# Reading the interface between a minibinder and RaiA

The target is the bacterial ribosome-associated translation inhibitor RaiA: MEVLIEGKDFIITDDVRNHINEKLSKLSFAEDKVTKIHFFISTTPISTTLCEIDVFVDHTKVFAQHEHNDWKIAITDAINKAHDLIIKERKKKKTSKLREARKKRQ

The starting design is a helical minibinder of 83 residues: MSEEELEELKREMEEIYRNMREKGEFDRDKFLRTFLRMIKDLPEEDKAQQILNLKLRLKRVEEELPPRVRRELREFRKEFFGQ

Here is the predicted structure of the unmutated complex.
């Protein structure tokens, strides 16, 4: 799994990298076949932190974001939102397979 | 900090930046108070990150502002960041 972290008006310090790595390690992105995660972290015009995340899963992309005055919260909540979306996408594929199986039995 | 307080601070910042761009006015005392309120409850290392980020943001926006505001913003940066 490849992780890319970019900043705009936001310096990507070791503390930022460590926070991201800690939060990613607690979630099972590898079990969800995630190939790449791109972080785009910026200071907004109103001086809050915006964390934008592109997560690449197989042949699809999931996008999540969160804005907060606390950069740690902006990153953590964006990661949790991305993970929730990946879980939802996996559940949709499982439901579609069940519908196709029922249709064949009929 | 409550979601209501954060939204209030965001509106105050938007007004300050709007006044800089449209009226050529920089209320530095209100700007500083608003920014300090936005970071007041953060750990010191997190405050340091936000201060560094503010410095970068102000350098970027300075070139987009009227000449009078640019001078005021440079003076604010020198005083607040110790340069």
């Amino acid at each position: 799994m490849e992780v890319l972290i970019e900043g705009k008006d936001f310096i990507i310090t070791d503390d930022v990298r460590n926070h991201i790595n800690e939060k990613l390690s607690k979630l099972s992105f590898a079990e969800d076949k995630v190939t790449k995660i791109h972080f785009f972290i910026s200071t907004t015009p109103i001086s809050t932190t915006l964390c934008e995340i592109d997560v690449f899963v197989d042949h699809t992309k999931v996008f999540a974001q969160h804005e907060h005055n606390d950069w740690k919260i902006a990153i953590t909540d964006a990661i949790n939102k991305a993970h929730d979306l990946i879980i939802k996408e996996r559940k949709k594929k499982k439901t579609s397979k069940l519908r196709e199986a029922r249709k064949k039995r009929q | 900090m409550s979601e209501e307080e954060l939204e209030e601070l965001k509106r105050e910042m938007e007004e300050i930046y709007r006044n800089m761009r449209e009226k050529g006015e920089f209320d530095r005392d209100k700007f500083l108070r608003t920014f300090l309120r936005m970071i007041k409850d953060l750990p010191e290392e997190d405050k340091a990150q936000q201060i560094l980020n503010l410095k970068l943001r102000l350098k970027r926006v300075e070139e987009e502002l009227p000449p009078r505001v640019r001078r005021e913003l440079r003076e604010f940066r020198k005083e607040f960041f110790g340069q």

The site spans three stretches of RaiA: Lys8 to Val16, Thr43 to Thr49, and Glu67 to Lys72. The binder's third helix reaches all three, while its first helix lies against the latter two. Below, target residues are always identified as such, and all others belong to the binder. Every structure and every verdict on binding is a prediction from a modeled interface, not a measurement.

## The third helix and its neighbors

What does Leu42→Met do in the loop before the third helix? Predicted affinity is higher. Leucine rests against target Asp70, whereas the longer, flexible methionine also reaches target Asn69, which may explain the gain. This candidate becomes the working design, on which further mutations are made.

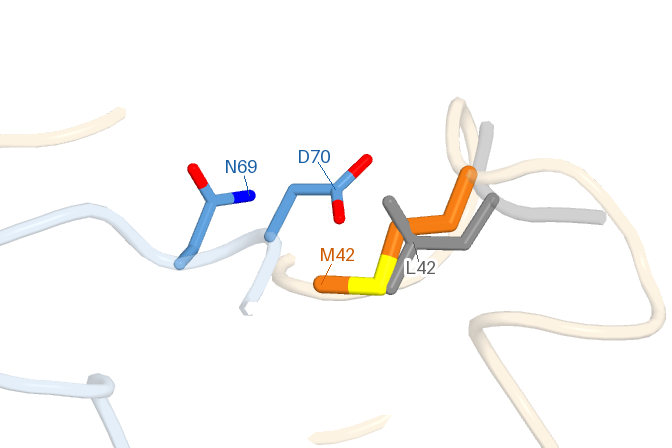
Leu42→Met beside target Asn69 and Asp70, with the old side chain in gray, the new one in orange and target residues in blue. The close-ups each come from a single predicted structure, whose polar contacts are dashed; the description keeps to bonds found in a majority of the models.

How does Leu54→Phe + Leu56→Asn fare on the third helix? The prediction hardly moves, so the pair is left behind. Phe54 presses against target Ser47, which leucine only grazes, while Asn56 keeps target Ile11 but loses target Asp9. Gains and losses may cancel.

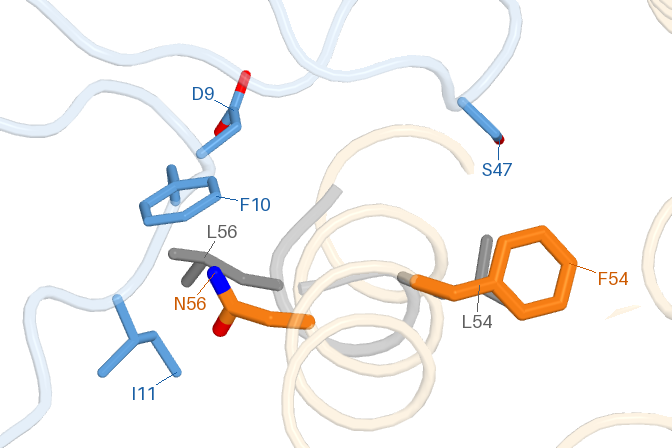
Leu54→Phe + Leu56→Asn with target Asp9, Phe10, Ile11 and Ser47.

What about Asp46→Glu + Gln49→Leu, near the start of that helix? The calculation disfavors it. Asp46 forms a hydrogen bond with target Trp71 and a salt bridge with target Lys72, and Gln49 hydrogen-bonds to the target's Thr13 and Ile11 backbone. Leucine's side chain cannot make such bonds, but the candidate cannot be placed reliably, so the cause stays open.

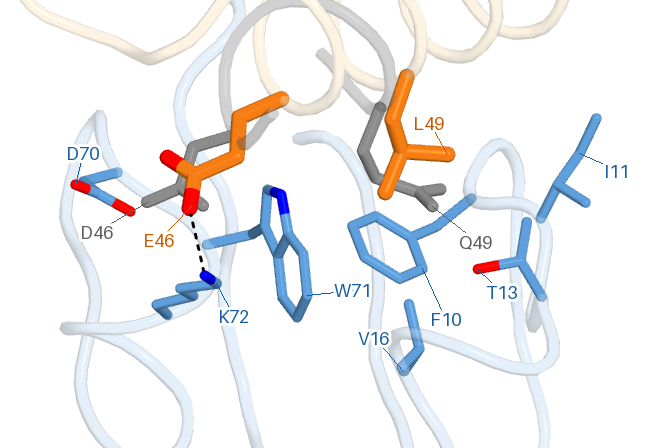
Asp46→Glu + Gln49→Leu with target Ile11, Thr13, Trp71 and Lys72.

On the first helix, what follows from Lys10→Asn + Tyr17→Met? This is expected to be a weaker binder. Short, neutral Asn10 still touches target Ile46 but gives up lysine's salt bridge to target Glu67 and its contact with target Thr48. Met17 only brushes target Pro45, where the tyrosine ring sits snugly. Either loss could matter.

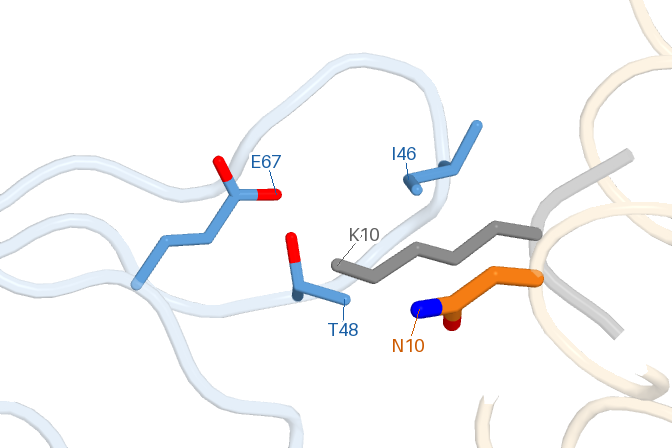
Lys10→Asn with target Ile46, Thr48 and Glu67.

And Met38→Phe + Gln49→Glu, on the second and third helices? Predicted affinity is lower, and no dependable pose emerges. Met38 bonds to target Asn69 through its backbone, which a bulky ring might displace, and glutamate lacks the hydrogen-bond donor that Gln49 offers the backbone of target Ile11. The two effects cannot be separated.

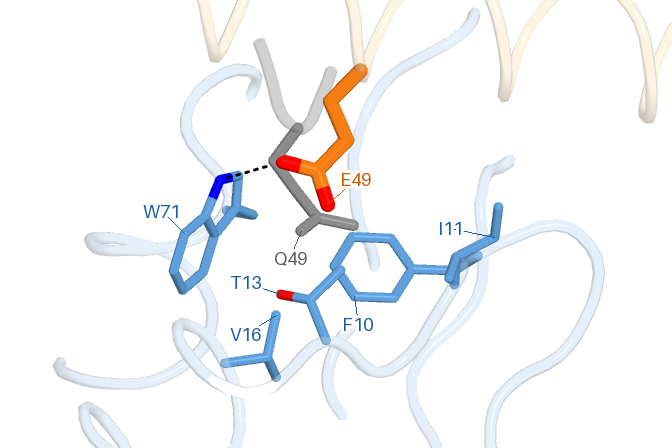
Gln49→Glu with target Ile11, Thr13, Val16 and Trp71.

What does Asp46→Glu do alone? It is strongly disfavored, and the binder's placement becomes uncertain. The charge is unchanged, so the extra methylene probably upsets the fit against target Trp71 and Lys72.

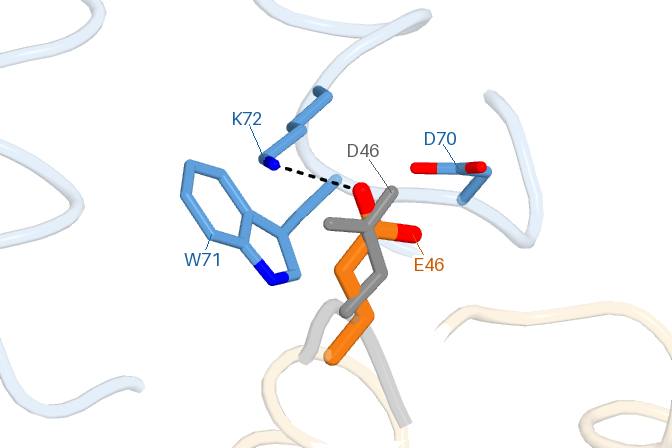
Asp46→Glu with target Asp70, Trp71 and Lys72.

Does Val61→Ile, late in the third helix, change anything? Predicted affinity is about the same. Neither side chain makes a lasting contact with RaiA here, and the working design keeps valine.

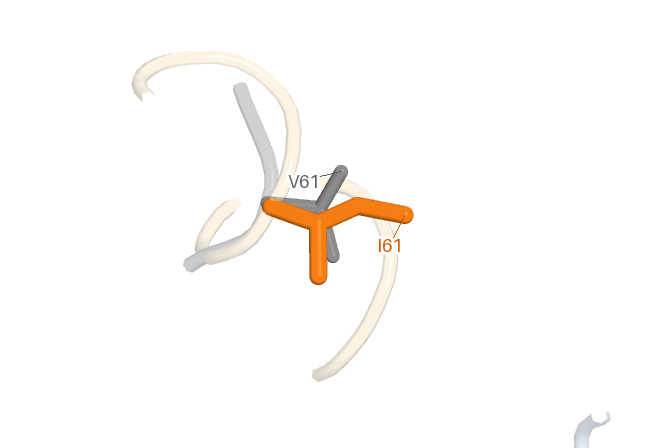
Val61→Ile on the binder.

## The middle of the binding face

What happens with Gln50→Lys, on the third helix? The calculation favors it, and it joins the working design. Glutamine hydrogen-bonds to the target's Thr49 and Asn69 backbone. Lysine gives up the first bond, keeps the second, and adds bonds to the target's Ser47 backbone and Asn69 side chain. Its long reach and ammonium tip seem well matched to this cluster of oxygen atoms.

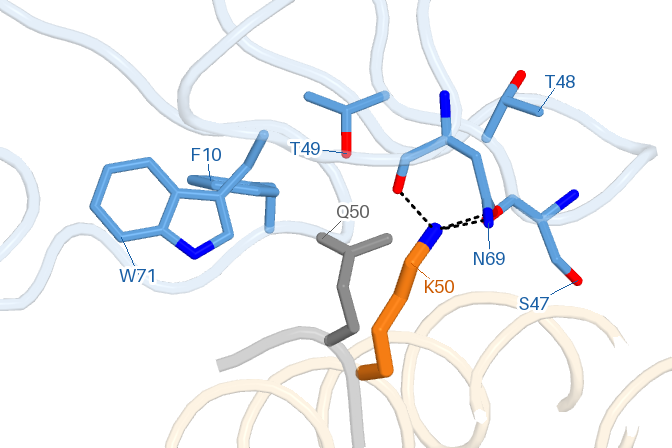
Gln50→Lys with target Ser47, Thr49, Asn69 and Trp71.

One turn along, how does Asn53→Glu fare? Predicted affinity is far lower, with no trustworthy pose. Asn53 lies against target Phe10 and hydrogen-bonds to the backbone of target Ile11, a close fit that may not accommodate a longer, charged side chain.

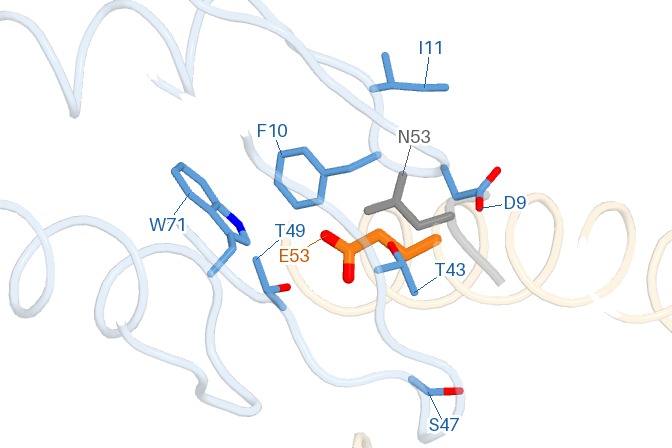
Asn53→Glu, overlaid on the earlier design's pose, with target Asp9, Phe10 and Ile11.

What of Tyr17→Leu + Met38→Asn, on the first and second helices? This candidate is expected to be a much weaker binder. Its position on RaiA is unresolved. Removing the ring that covers target Pro45 could be responsible, as could placing a short polar residue beside target Asn69.

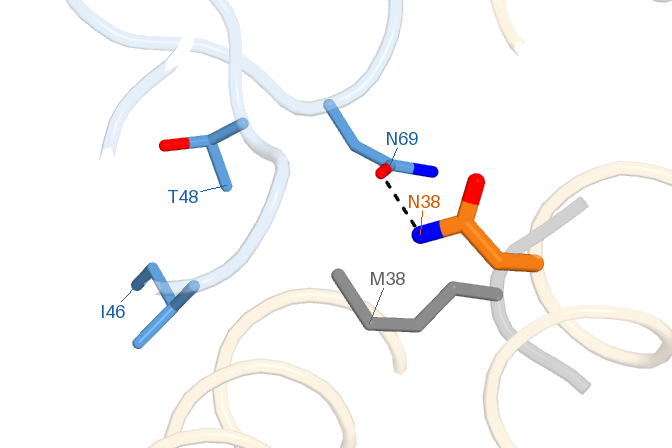
Met38→Asn with target Ile46, Thr48 and Asn69.

## The flanks near RaiA's His68 and Asp9

How does the calculation treat Leu6→Ser + Met38→Gln, on those same two helices? It disfavors the pair. Leu6 sits against target Asn69, whereas little serine scarcely reaches that residue or target His68. Gln38 adds a hydrogen bond to the backbone of target Ile46, and Glu3 gains one to target His68, so extra hydrogen bonds do not guarantee a better prediction.

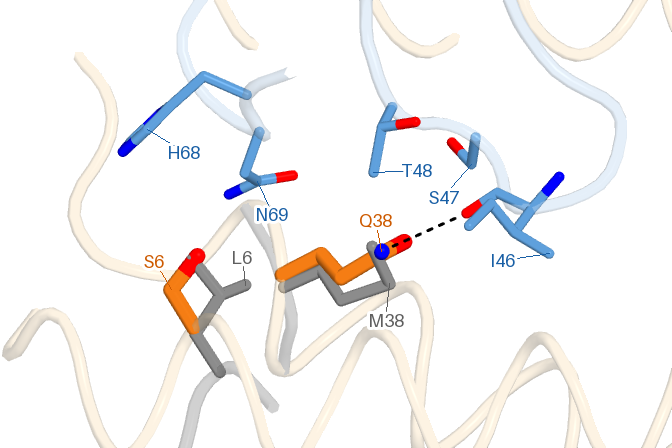
Leu6→Ser + Met38→Gln with target Ile46, His68 and Asn69.

What about Leu6→Tyr + Val61→Ile? Predicted affinity rises, and both mutations are carried forward. Tyr6 spreads across target His68 and Asn69 and, in this model, hydrogen-bonds to the latter's backbone. The earlier neutral result for Val61→Ile points toward tyrosine as the cause, but Ile61 now touches target Pro45 and may contribute too.

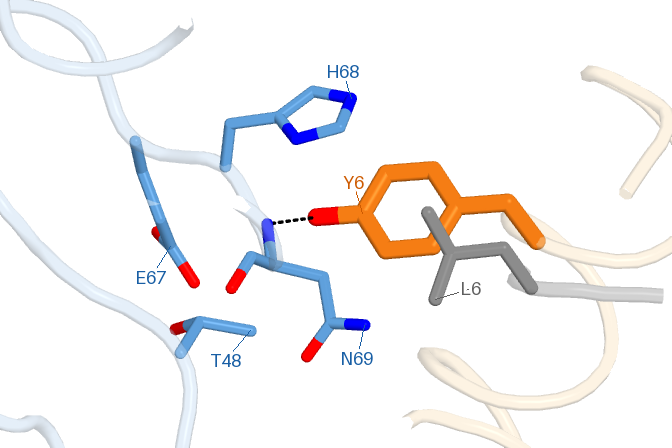
Leu6→Tyr with target Glu67, His68 and Asn69.

Back on the third helix, what does Arg60→Leu do? It is heavily disfavored, and the model cannot settle on a pose. Arg60 lies against target Lys8 and Asp9, forming a salt bridge with the latter. Leucine removes a like-charge pairing with that lysine, but the lost bridge and reach probably count for more.

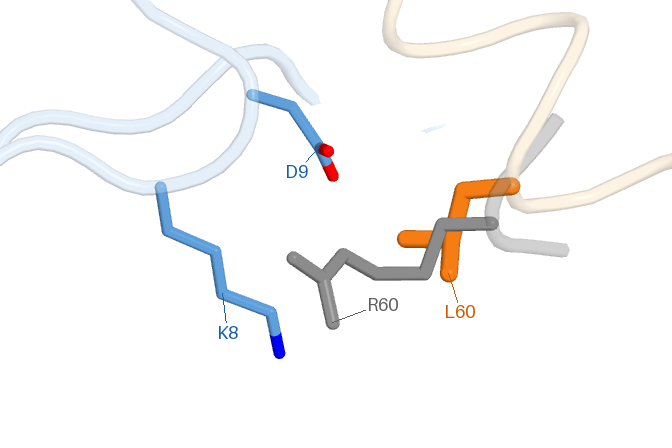
Arg60→Leu with target Lys8 and Asp9.

And Glu12→Ile + Arg57→Met, on the first and third helices? This is expected to be a stronger binder, and it becomes the working design. Met57 preserves arginine's packing against target Asp9, Thr43, Thr44 and Pro45, while shedding both a salt bridge to that aspartate and a positive charge near target Lys8. With Arg60 already pairing with the aspartate, a neutral chain may fit better here. Ile12 has no stable contact with RaiA, though an indirect contribution cannot be excluded.

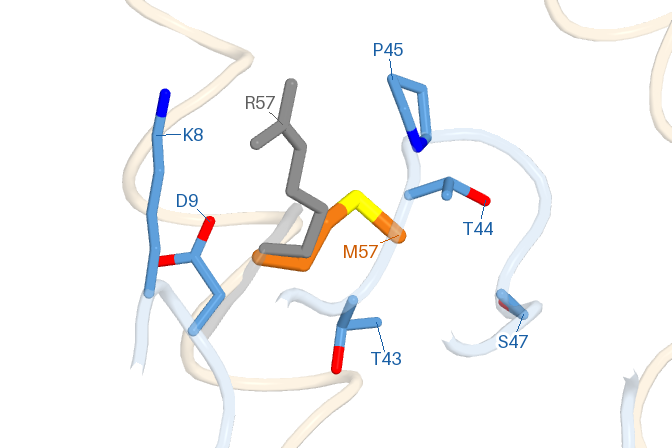
Arg57→Met with target Lys8, Asp9, Thr43, Thr44 and Pro45.

## Around RaiA's Ile46 and Ile11 loops

What does Met38→Gln do by itself? Predicted affinity is essentially unchanged, and methionine stays. Glutamine trades packing against target Ser47 and a backbone bond to target Asn69 for hydrogen bonds to the target's Ser47 and Ile46 backbone. This hints that serine was the liability in Leu6→Ser + Met38→Gln, although the surrounding design has since changed.

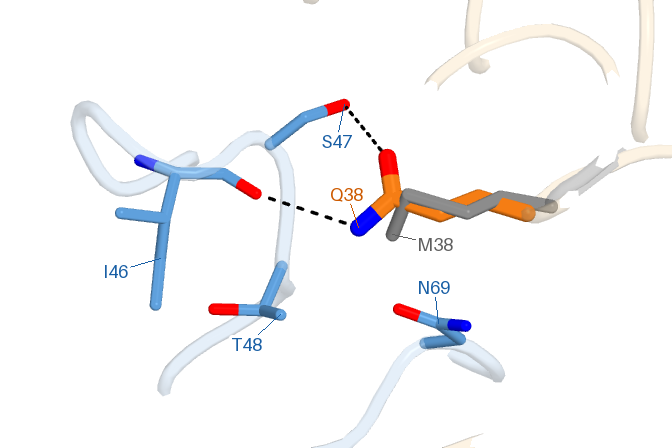
Met38→Gln with target Ile46, Ser47 and Asn69.

How about Lys10→Met + Asn53→Arg? Predicted affinity falls sharply, and the new contacts cannot be read with confidence. Methionine cannot form the salt bridge to target Glu67, and arginine may be too large for asparagine's niche among target Asp9, Phe10 and Thr43.

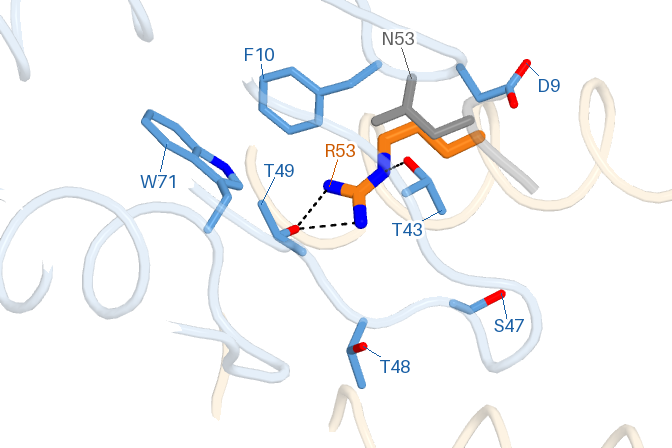
Asn53→Arg with target Asp9, Phe10 and Thr43.

What comes of Leu52→Ala, on the third helix? The calculation is indifferent, and leucine is retained. Alanine gives up most of the contact with target Ile11, perhaps tolerably because Gln49, Asn53 and Leu56 also hold that residue.

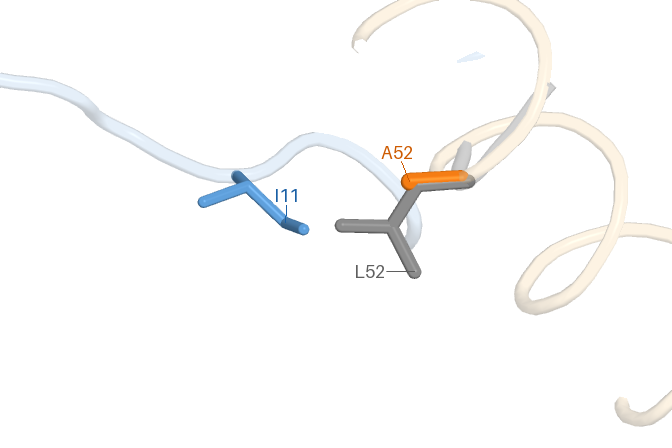
Leu52→Ala with target Ile11.

What does Met13→Ile + Phe31→Ser do in the first and second helices? A much weaker binder is expected. Position 13 loses its contact with target Ile46, and position 31 its faint touch on target Ser47. Tyr17 also leaves target Pro45, while Phe35 and Met38 leave target Ser47. Such widespread losses suggest that the two helices shift, though neither mutation is tested alone.

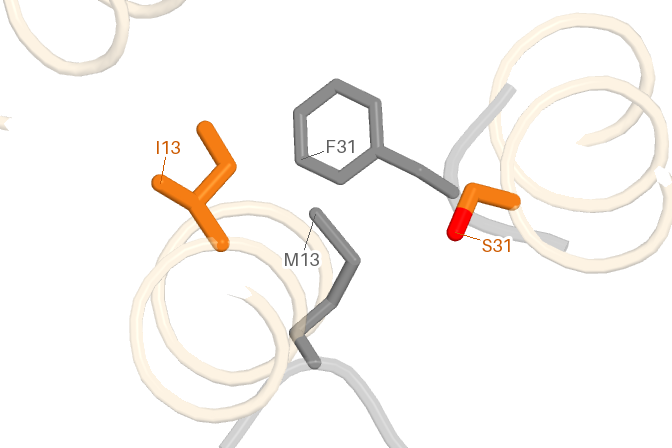
Met13→Ile + Phe31→Ser, with the old binder overlaid on the new pose.

## The whole interface

The best design overall carries Leu6→Tyr + Glu12→Ile + Leu42→Met + Gln50→Lys + Arg57→Met + Val61→Ile. Its interface is modeled with confidence, and its predicted affinity is far higher than that of the starting design.

Its sequence is: MSEEEYEELKRIMEEIYRNMREKGEFDRDKFLRTFLRMIKDMPEEDKAQKILNLKLMLKRIEEELPPRVRRELREFRKEFFGQ

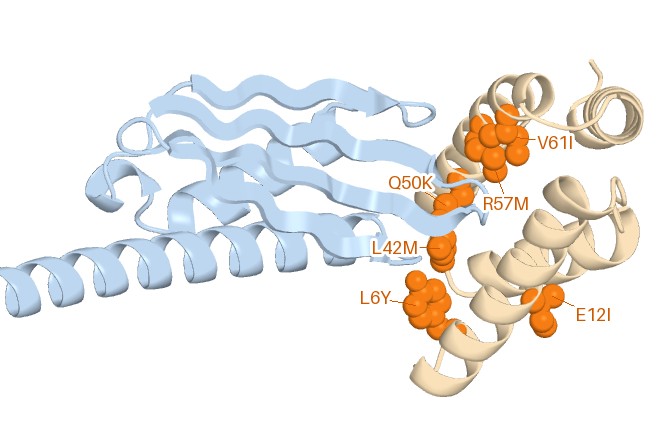
The final complex, with RaiA in pale blue, the binder in pale orange and the side chains that differ from the start as orange spheres.

What, then, does RaiA want from a binder? The predictions favor closely fitted polar side chains along the third helix: a short aspartate at 46 by target Trp71, lysine at 50 between target Ser47 and Asn69, asparagine at 53 against the Ile11 backbone of the target, and arginine at 60 for target Asp9. They also favor methionine at 42, reaching target Asn69.

On the less certain evidence of paired mutations, they favor tyrosines at 6 and 17, lysine at 10 opposite target Glu67, glutamine at 49, methionines at 13 and 57, and phenylalanine at 31. Position 52 tolerates alanine, and position 38 glutamine. The changes to avoid, as far as the predictions go, are lengthening Asp46, putting a long charged residue at 53, replacing Arg60 with leucine, and loosening the packing around target Pro45 and Ile46.